# Fitting a minibinder to a polysaccharide pyruvyl transferase domain

A lone tryptophan, set in a helix beside a proline, is the landmark of this site on a polysaccharide pyruvyl transferase domain-containing protein. All structures and binding outcomes here were computed, and none was checked by experiment.

Target: MVKRALWITCGPRGNAGDALLHEVTRALFDGLVELDFRHVSDAAYLRRGDKRTDNVIIGPGGLFVQTNSSRHLHAKLAKQWDEFERKTFFLWSTGVLQQPTEDEAAAVRRVTSRARRIVVRATKEAELLRKIGPVTDPEWAPCASLFTDRLLDVPNRTRDVVVVNLDGFLFTAENAATHPLRRFARHANAQGLEVRSMVNASGDFNPWLLDLFPPIEIDAARFKAALDPSLPGPEFHRRFNEALAAHPSYGARYTDCRFAFGKRLHGWLPFLAFDKPAAFVGMQARRGMPRDYFGDDTFLCAVPRRNPMSQAQLDATADGMIAKLDEFVAHEDVLAARVAERREELWVQLQGQARALADALV

Starting binder: MIEEIKELFKQLENPEITYLQRLEIYAELQKLYQKIVKIFKFKGITIEFIDKLDFFFEQLIDGNSFDPSEVAEEFIEFLKENL

This is the structural model for those sequences.
């Protein structure tokens, strides 16, 4: 008999990457666990009748430290803690990515002390959790978005397009006309490659970025009538969320290209799900994830670490992206084969961890 | 410098400014952030601390429902304690 769990995570609100992650996680656990979804920002997690549910799964996502989601999570759990403290917790594809404050560590420890299984998607998440002192040692499994192709049954297509998922902070009115990434665009075009932007969050809808790198067709269609940067900020964000909710992510956003460069985790991993060479333009704590997944930095675009960037750092970013694109063009077939082979190994590991979590439910 | 940051965050609290105007304010905050990072590096403040500042700015952009005044208060207190 399939056991039931209260499932607290992000969903198809505010971020298309979180919407995809919600869909692939639901697909992964289909037939293993009956997931009773709660969005991390819901006013309360327990409804009338939920007192009979013994299992709580938290994740996937950056839910524990220094995010809007973490503020919601800890406040909502605290509000109903008399009910939650009696339940068994499971952490799925989540952990601690940044050094917590003492108050944050205490809040995390309250949850992890009741966790029967902890599965992280980055080795740094496990390292920081061990410093906090969880009862259960963290285990590792790849993010399920690496398997968008098979979990959502999305057919692959290839076009001469490079998709970029870049930080809107990189683009301003002041730097737009002479932006160093115009060199990347010209370089790609000289090789017969069109460059297009992926919009995962409202902040990715930056008019100077989108002037240089027009949105992919699915994103353009999704937001065409809804978004106008001359709208008041709250109205703009509200319309973004409504458009995202009306057009759920299906993974098809990741297929109509040849290569990708992503600043966000879900502007990177789901392209690899289709065996496309894709580089993580990752900052800070997530820089180690290409090495976690592939054993070296082949799928890391070496850029200046900080965000926001100076003009010199933007020039270096353009240089790094150009060099990585040249590497991808020169070695496309070898890199695609390497991704496919590694994904088969990681698929076995992911399925094993999902089943182990399901078997451990009370 | 703190007073200038406070003024920019106060402008973000105005629900009537456009999304484009918010992006312009974020651009000004980026300039001030670059100055802050230089000061912190001169004082020998660690890269982990700078990583927290970078993450903080990402939350300002990606927070569709965040309260700018709450984020600003946390950031200002952090600066007062470390500058």
């Amino acid at each position: 008999m399939v056991k039931r769990a209260l499932w607290i995570t992000c969903g198809p609100r505010g971020n298309a990457g979180d919407a995809l992650l919600h869909e692939v996680t639901r697909a992964l656990f289909d037939g293993l666990v009956e997931l009773d979804f709660r969005h991390v920002s819901d006013a309360a997690y327990l409804r009338r009748g939920d007192k009979r549910t013994d299992n709580v799964i938290i994740g996937p996502g950056g839910l524990f430290v220094q995010t809007n989601s973490s503020r919601h999570l800890h406040a909502k759990l605290a509000k109903q803690w008399d009910e939650f403290e009696r339940k068994t917790f499971f952490l799925w594809s989540t952990g601690v990515l940044q050094q917590p404050t003492e108050d944050e560590a205490a809040a995390v420890r309250r949850v992890t002390s009741r966790a029967r299984r902890i599965v992280v998607r980055a080795t740094k998440e496990a390292e920081l959790l061990r410093k906090i002192g969880p009862v259960t040692d963290p285990e590792w499994a790849p993010c399920a978005s690496l398997f968008t192709d098979r979990l959502l049954d999305v057919p692959n297509r290839t076009r001469d397009v490079v998709v970029v998922n870049l930080d809107g902070f990189l683009f301003t009115a002041e730097n737009a006309a002479t932006h160093p990434l115009r060199r990347f665009a010209r370089h790609a075009n000289a090789q017969g490659l069109e460059v297009r932007s992926m919009v995962n969050a409202s902040g990715d809808f930056n008019p100077w970025l989108l002037d240089l790198f027009p949105p992919i067709e699915i994103d353009a269609a999704r937001f065409k009538a809804a978004l106008d940067p001359s709208l008041p900020g709250p109205e703009f964000h509200r319309r973004f969320n409504e458009a995202l909710a009306a057009h759920p992510s299906y993974g098809a956003r990741y297929t109509d290209c040849r290569f990708a460069f992503g600043k966000r985790l879900h502007g990177w991993l789901p392209f690899l799900a289709f065996d496309k060479p894709a580089a993580f333009v990752g900052m800070q704590a997530r820089r180690g994830m290409p090495r976690d997944y592939f054993g070296d930095d082949t799928f890391l675009c070496a850029v200046p670490r900080r965000n926001p960037m100076s003009q010199a750092q933007l020039d270096a970013t353009a240089d790094g992206m150009i060099a990585k694109l040249d590497e991808f063009v020169a070695h496309e077939d070898v890199l695609a084969a390497r991704v496919a082979e590694r994904r088969e190994e990681l698929w076995v590991q992911l399925q094993g961890q999902a089943r182990a979590l399901a078997d451990a439910l009370v | 410098m703190i007073e200038e940051i406070k003024e920019l965050f106060k402008q973000l609290e105005n629900p009537e400014i456009t999304y484009l105007q918010r992006l312009e304010i974020y651009a000004e905050l980026q300039k001030l952030y670059q100055k802050i990072v230089k000061i912190f590096k001169f004082k020998g403040i660690t890269i982990e601390f700078i990583d927290k500042l970078d993450f903080f700015f990402e939350q300002l952009i990606d927070g569709n429902s965040f309260d700018p005044s709450e984020v600003a208060e946390e950031f200002i207190e952090f600066l007062k304690e470390n500058l």

Edits always refer to the 83-residue binder, and higher-numbered residues belong to the target. Each trial was built on the working design, the best so far.

## Trial 1

Computationally, the binder carrying p.Ile50Trp/p.Gly63Gln bound comparably to the starting design, which was kept. Trp50 lay against target Arg306 as isoleucine had, and Gln63 only grazed His237. The extra bulk apparently found little to do.

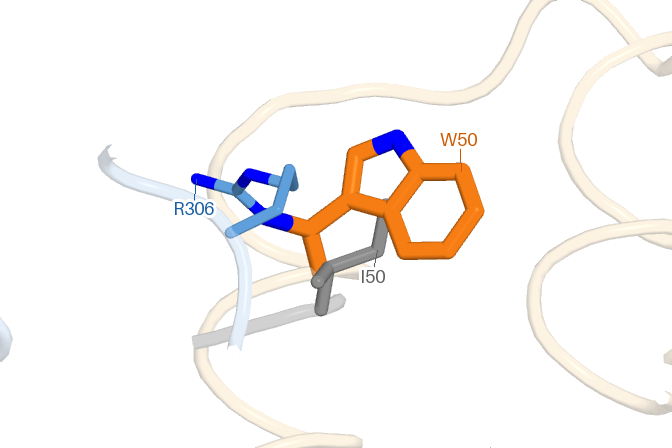
Binder edit p.Ile50Trp beside Arg306, with the old side chain gray, the new one orange and target residues blue. Only one of the repeated predictions is pictured each time, with dashes for its possible hydrogen bonds; the text follows the consensus of the predictions, so the two can differ.

## Trial 2

The set p.Leu20Val/p.Leu23Tyr/p.Phe57Val/p.Ile61Asp was predicted to fall far below the working design. No reliable binding arrangement emerged. The binder's leucines had covered target Trp208, while Phe57 and Ile61 had rested on Phe169, so disturbing both greasy patches together may have been too much.

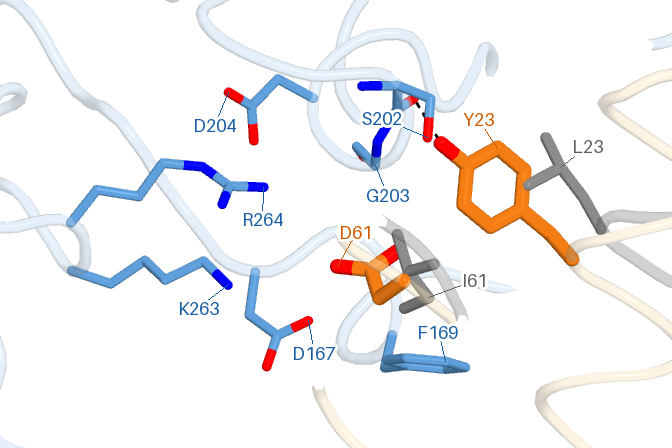
Binder edits p.Ile61Asp and p.Leu23Tyr, with target residues including Phe169, Gly203 and Asp204.

## Trial 3

The change p.Tyr19Ala/p.Leu23Met/p.Gln59Met/p.Asn64Tyr was strongly destabilizing for modelled binding. Binder Ala19 kept the main-chain hydrogen bonds to Pro229 and Leu231, but lost tyrosine's bond to the Ser202 backbone and its packing against Phe236 and His237. Met23 only brushed the Trp208 patch, Tyr64 lost the bond to His237, and Met59 stayed on target Thr67. Main-chain pairing alone seemed insufficient.

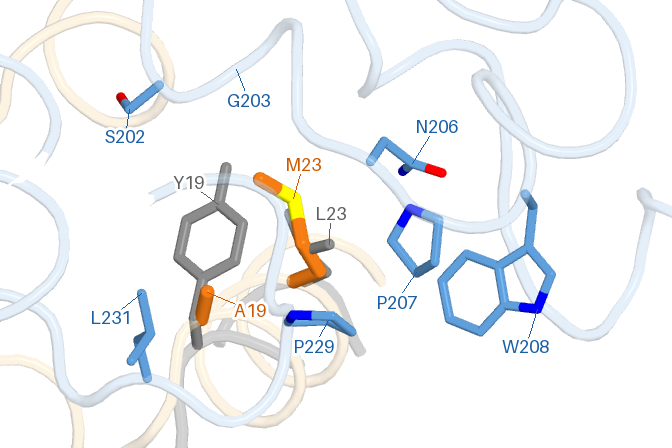
Binder edits p.Tyr19Ala and p.Leu23Met, with target residues including Ser202, Trp208 and Pro229.

## Trial 4

With p.Thr18Asp/p.Phe55Met/p.Asn64Phe/p.Glu74Lys in place, the binder was predicted to underperform the working design badly. Its Asp18 lost contact with Leu231 and Phe64 left His237, although Met55 still met Gln98. Lys74 replaced a salt bridge to target Arg71 with a pairing of positive charges, a plausible contributor to the drop.

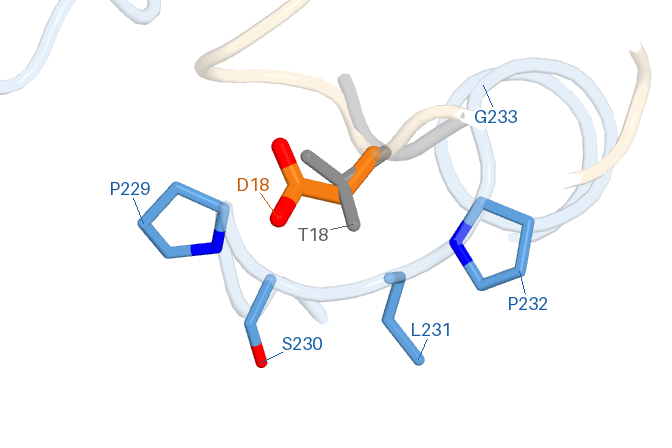
Binder edit p.Thr18Asp beside the target stretch from Pro229 to Gly233.

## Trial 5

The p.Thr18Glu/p.Tyr19Met/p.Leu20Thr/p.Glu74Ser variant's predicted grip was far looser than the working design's. The model could not place it with confidence. Binder residues 18 to 20 had fitted along target Pro229 to Leu231, and Glu74 had paired with target Arg71, but the losses could not be apportioned.

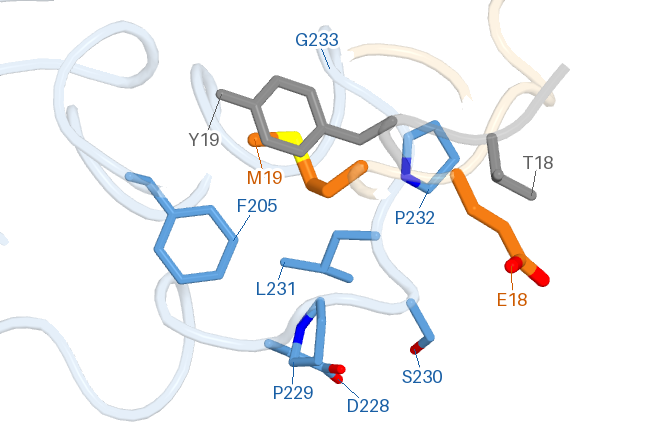
Binder edits p.Tyr19Met and p.Thr18Glu, with target Phe205 and Asp228 to Gly233.

## Trial 6

In the calculations, the binder carrying p.Leu20Glu/p.Gln30Ser/p.Asn64Val/p.Glu74Ser bound less well than the working design. Its Glu20 still touched Trp208 and Pro229, though a charge is generally costly against such nonpolar rings. The shorter Ser30 no longer reached Phe169, Val64 could not hydrogen-bond to His237, and Ser74 gave up the salt bridge to target Arg71.

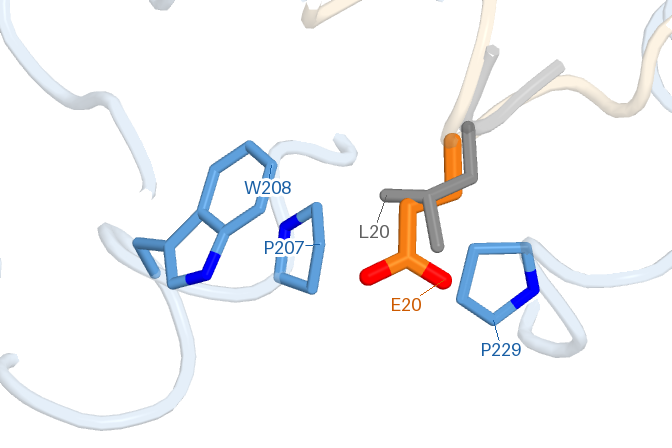
Binder edit p.Leu20Glu beside target Pro207, Trp208 and Pro229.

## Trial 7

The pair p.Tyr19His/p.Asp62Gly was predicted to outperform the working design, and replaced it. Binder His19 lost tyrosine's contact with His237 but stayed against Pro229 and Phe236, and hydrogen-bonded to the backbone of Phe205 as well as Ser202. A compact ring with polar nitrogens suits a site mixing nonpolar walls with exposed backbone.

Gly62 removed a negative charge near target Asp204, at the price of a salt bridge to Arg264. Binder Leu20 also gained contact with Pro207. Either edit, or both, could have driven the improvement.

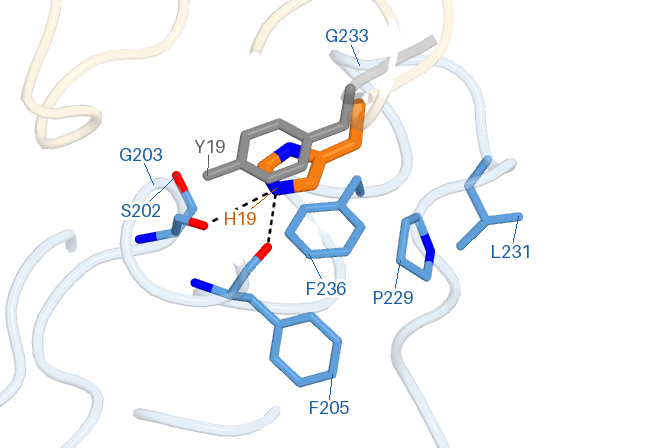
Binder edit p.Tyr19His, with target residues including Ser202, Phe205, Pro229 and Phe236.

## Trial 8

The change p.Lys52Tyr/p.Asn64His was neutral for modelled binding and was not kept. Binder Lys52 had formed a salt bridge with Glu104 and hydrogen bonds to target Gln66 and Gln99. Tyr52 retained the main-chain bond to that Gln66, hydrogen-bonded to Glu104 and leaned on Thr101. His64 exchanged a hydrogen bond to target Asn15 for packing. The trades appeared to balance.

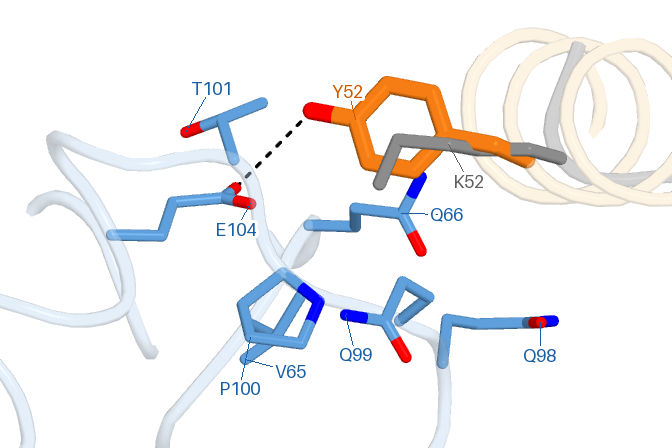
Binder edit p.Lys52Tyr, with target residues including Gln66, Thr101 and Glu104.

## Trial 9

With p.His19Arg/p.Leu23Ile/p.Lys41Arg/p.Phe55Arg in place, predicted binding fell far short of the working design. Binder Arg19 lost the Phe205 bond, Ile23 shifted from Asn206 to Pro207, and Arg41 remained a positive charge near Arg306. Arg55 hydrogen-bonded to target Gln66 but left target Thr67, while binder Lys52 lost its bonds to Gln66. Flexible arginines may have been poor substitutes for fitted rings.

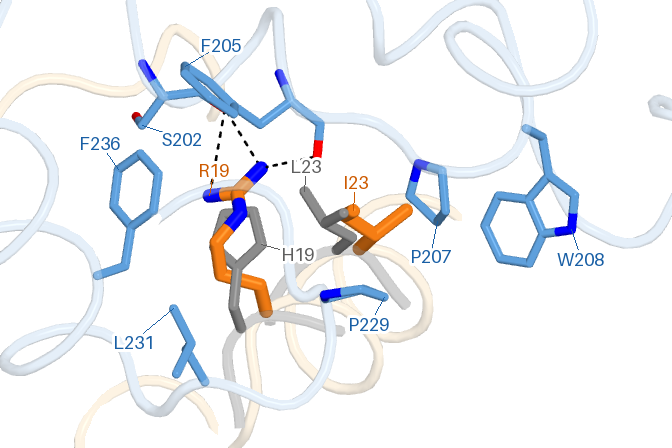
Binder edits p.His19Arg and p.Leu23Ile, with target residues including Phe205, Pro207 and Trp208.

## Trial 10

The p.Ile50Leu/p.Asn64His/p.Phe66Ile/p.Val71Glu variant's computed grip was tighter, and it became the working design. Binder Leu50 added a main-chain hydrogen bond to Arg306, and nearby Asp54 gained a salt bridge to it. Binder Glu71 settled against target Arg71, which valine had hardly reached. Acidic groups near these arginines plausibly helped.

Binder Ile66 kept Pro234 and His237 but released Gly233. His64, also present in the neutral Trial 8, made only glancing contacts. No edit could be credited individually.

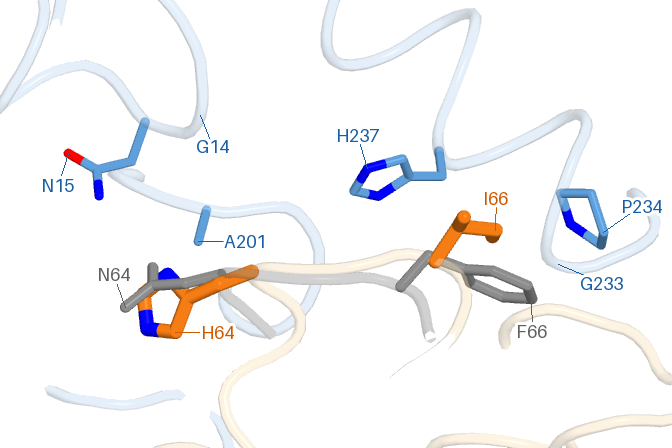
Binder edits p.Asn64His and p.Phe66Ile, with target residues including Asn15, Pro234 and His237.

## Trial 11

Computationally, the binder carrying p.Leu20Gln/p.Arg22Gln/p.Gln30His/p.Phe57Ala bound far less well than the working design. Its Gln20 lost Pro207 and Trp208, and Ala57 vacated Pro308. His30 moved its hydrogen bond from the backbone of Phe169 to that of Asn307, while position 22 remained marginal. Stripping away nonpolar packing was a likely cause.

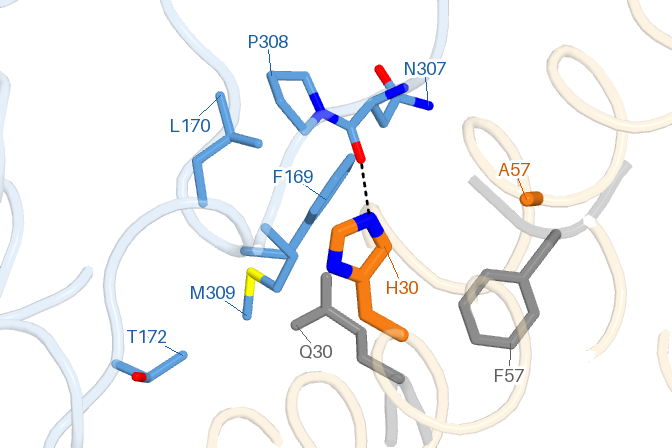
Binder edits p.Gln30His and p.Phe57Ala, with target residues including Phe169, Asn307 and Pro308.

## Trial 12

The pair p.Arg22Asn/p.Phe55Leu was predicted to underperform the working design. Binder position 22 only skimmed Gly233 before and after. Phe55 had lain against target Thr67 and Gln98, whereas Leu55 made only faint contacts. The missing ring seemed the likelier cause, though binder Asp54 and Gly63 also lost hydrogen bonds.

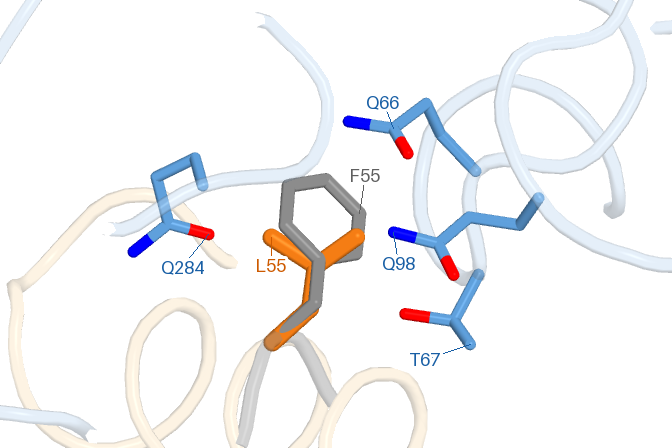
Binder edit p.Phe55Leu, with target Gln66, Thr67, Gln98 and Gln284.

## Trial 13

The change p.Phe56Met/p.Glu58Asp/p.Ile61Met/p.Gly63Met was destabilizing for modelled binding. Binder Met56 and Met61 kept their partners, target Gln66 and Phe169. The shorter Asp58 still bonded to Lys263 and Asn307 but lost contact with Phe169. Met63 touched target Asn68 and lost glycine's main-chain bond to Ser202, perhaps because the loop needed glycine's flexibility in this design.

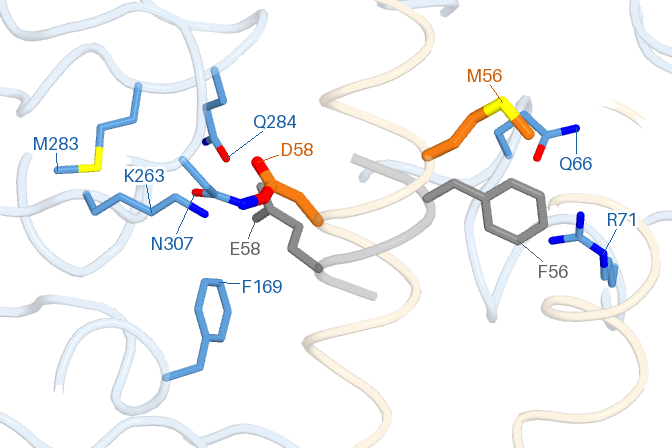
Binder edits p.Glu58Asp and p.Phe56Met, with target residues including Gln66, Phe169 and Lys263.

## Trial 14

With p.Lys52Phe/p.Glu58Asp/p.Gly63Met/p.Glu71Gln in place, the binder was predicted to trail the working design. Its Phe52, lacking the polar tip of lysine or tyrosine, held no lasting contact. Asp58 left Phe169, Lys263 and Asn307 for Arg306, Met63 again lost the Ser202 bond, and Gln71 scarcely met target Arg71. The thinner polar network probably contributed.

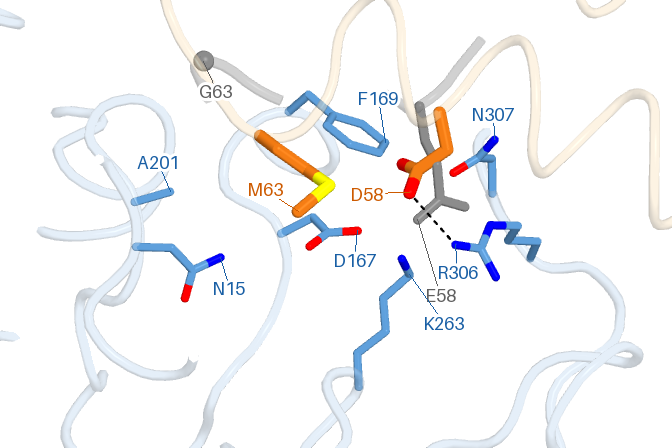
Binder edits p.Glu58Asp and p.Gly63Met, with target residues including Phe169, Lys263 and Arg306.

## What the target wants

The best design came from Trial 10 and carried p.Tyr19His/p.Ile50Leu/p.Asp62Gly/p.Asn64His/p.Phe66Ile/p.Val71Glu. Its predicted binding was far better than the start's, with a confidently modelled interface.

Final binder: MIEEIKELFKQLENPEITHLQRLEIYAELQKLYQKIVKIFKFKGITIEFLDKLDFFFEQLIGGHSIDPSEEAEEFIEFLKENL

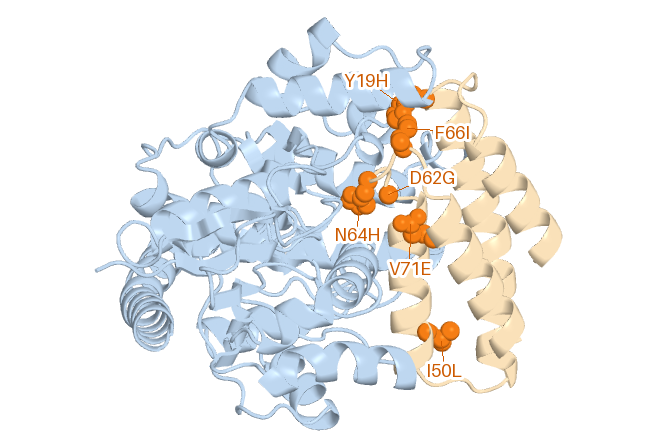
The final complex, with the target pale blue, the binder pale orange and side chains differing from the start as orange spheres.

Because edits came in groups, individual preferences remain inferences. The predictions favored a binder segment at 17 to 20 that pairs with the target's backbone between Pro229 and Gly233, with a hydrogen-bonding ring, preferably histidine, at 19. They favored nonpolar packing around it: leucines at binder 20 and 23 on Trp208, Ile61 on Phe169, Phe57 on Pro308 and Phe55 against Gln98.

The favored polar contacts came from binder Gln30 reaching Phe169's backbone, lysine or tyrosine at 52 reaching Glu104, and glycines at 62 and 63 near the target's Ala201 to Gly203. Acidic side chains at binder 51, 54, 58, 71 and 74 suited the target's Arg305, Arg306, Lys263 and Arg71.

The predictions argued against polar residues at binder 20, replacing the rings at 19 and 55 with small or flexible side chains, shortening Glu58, and facing target Arg71 with a positive charge.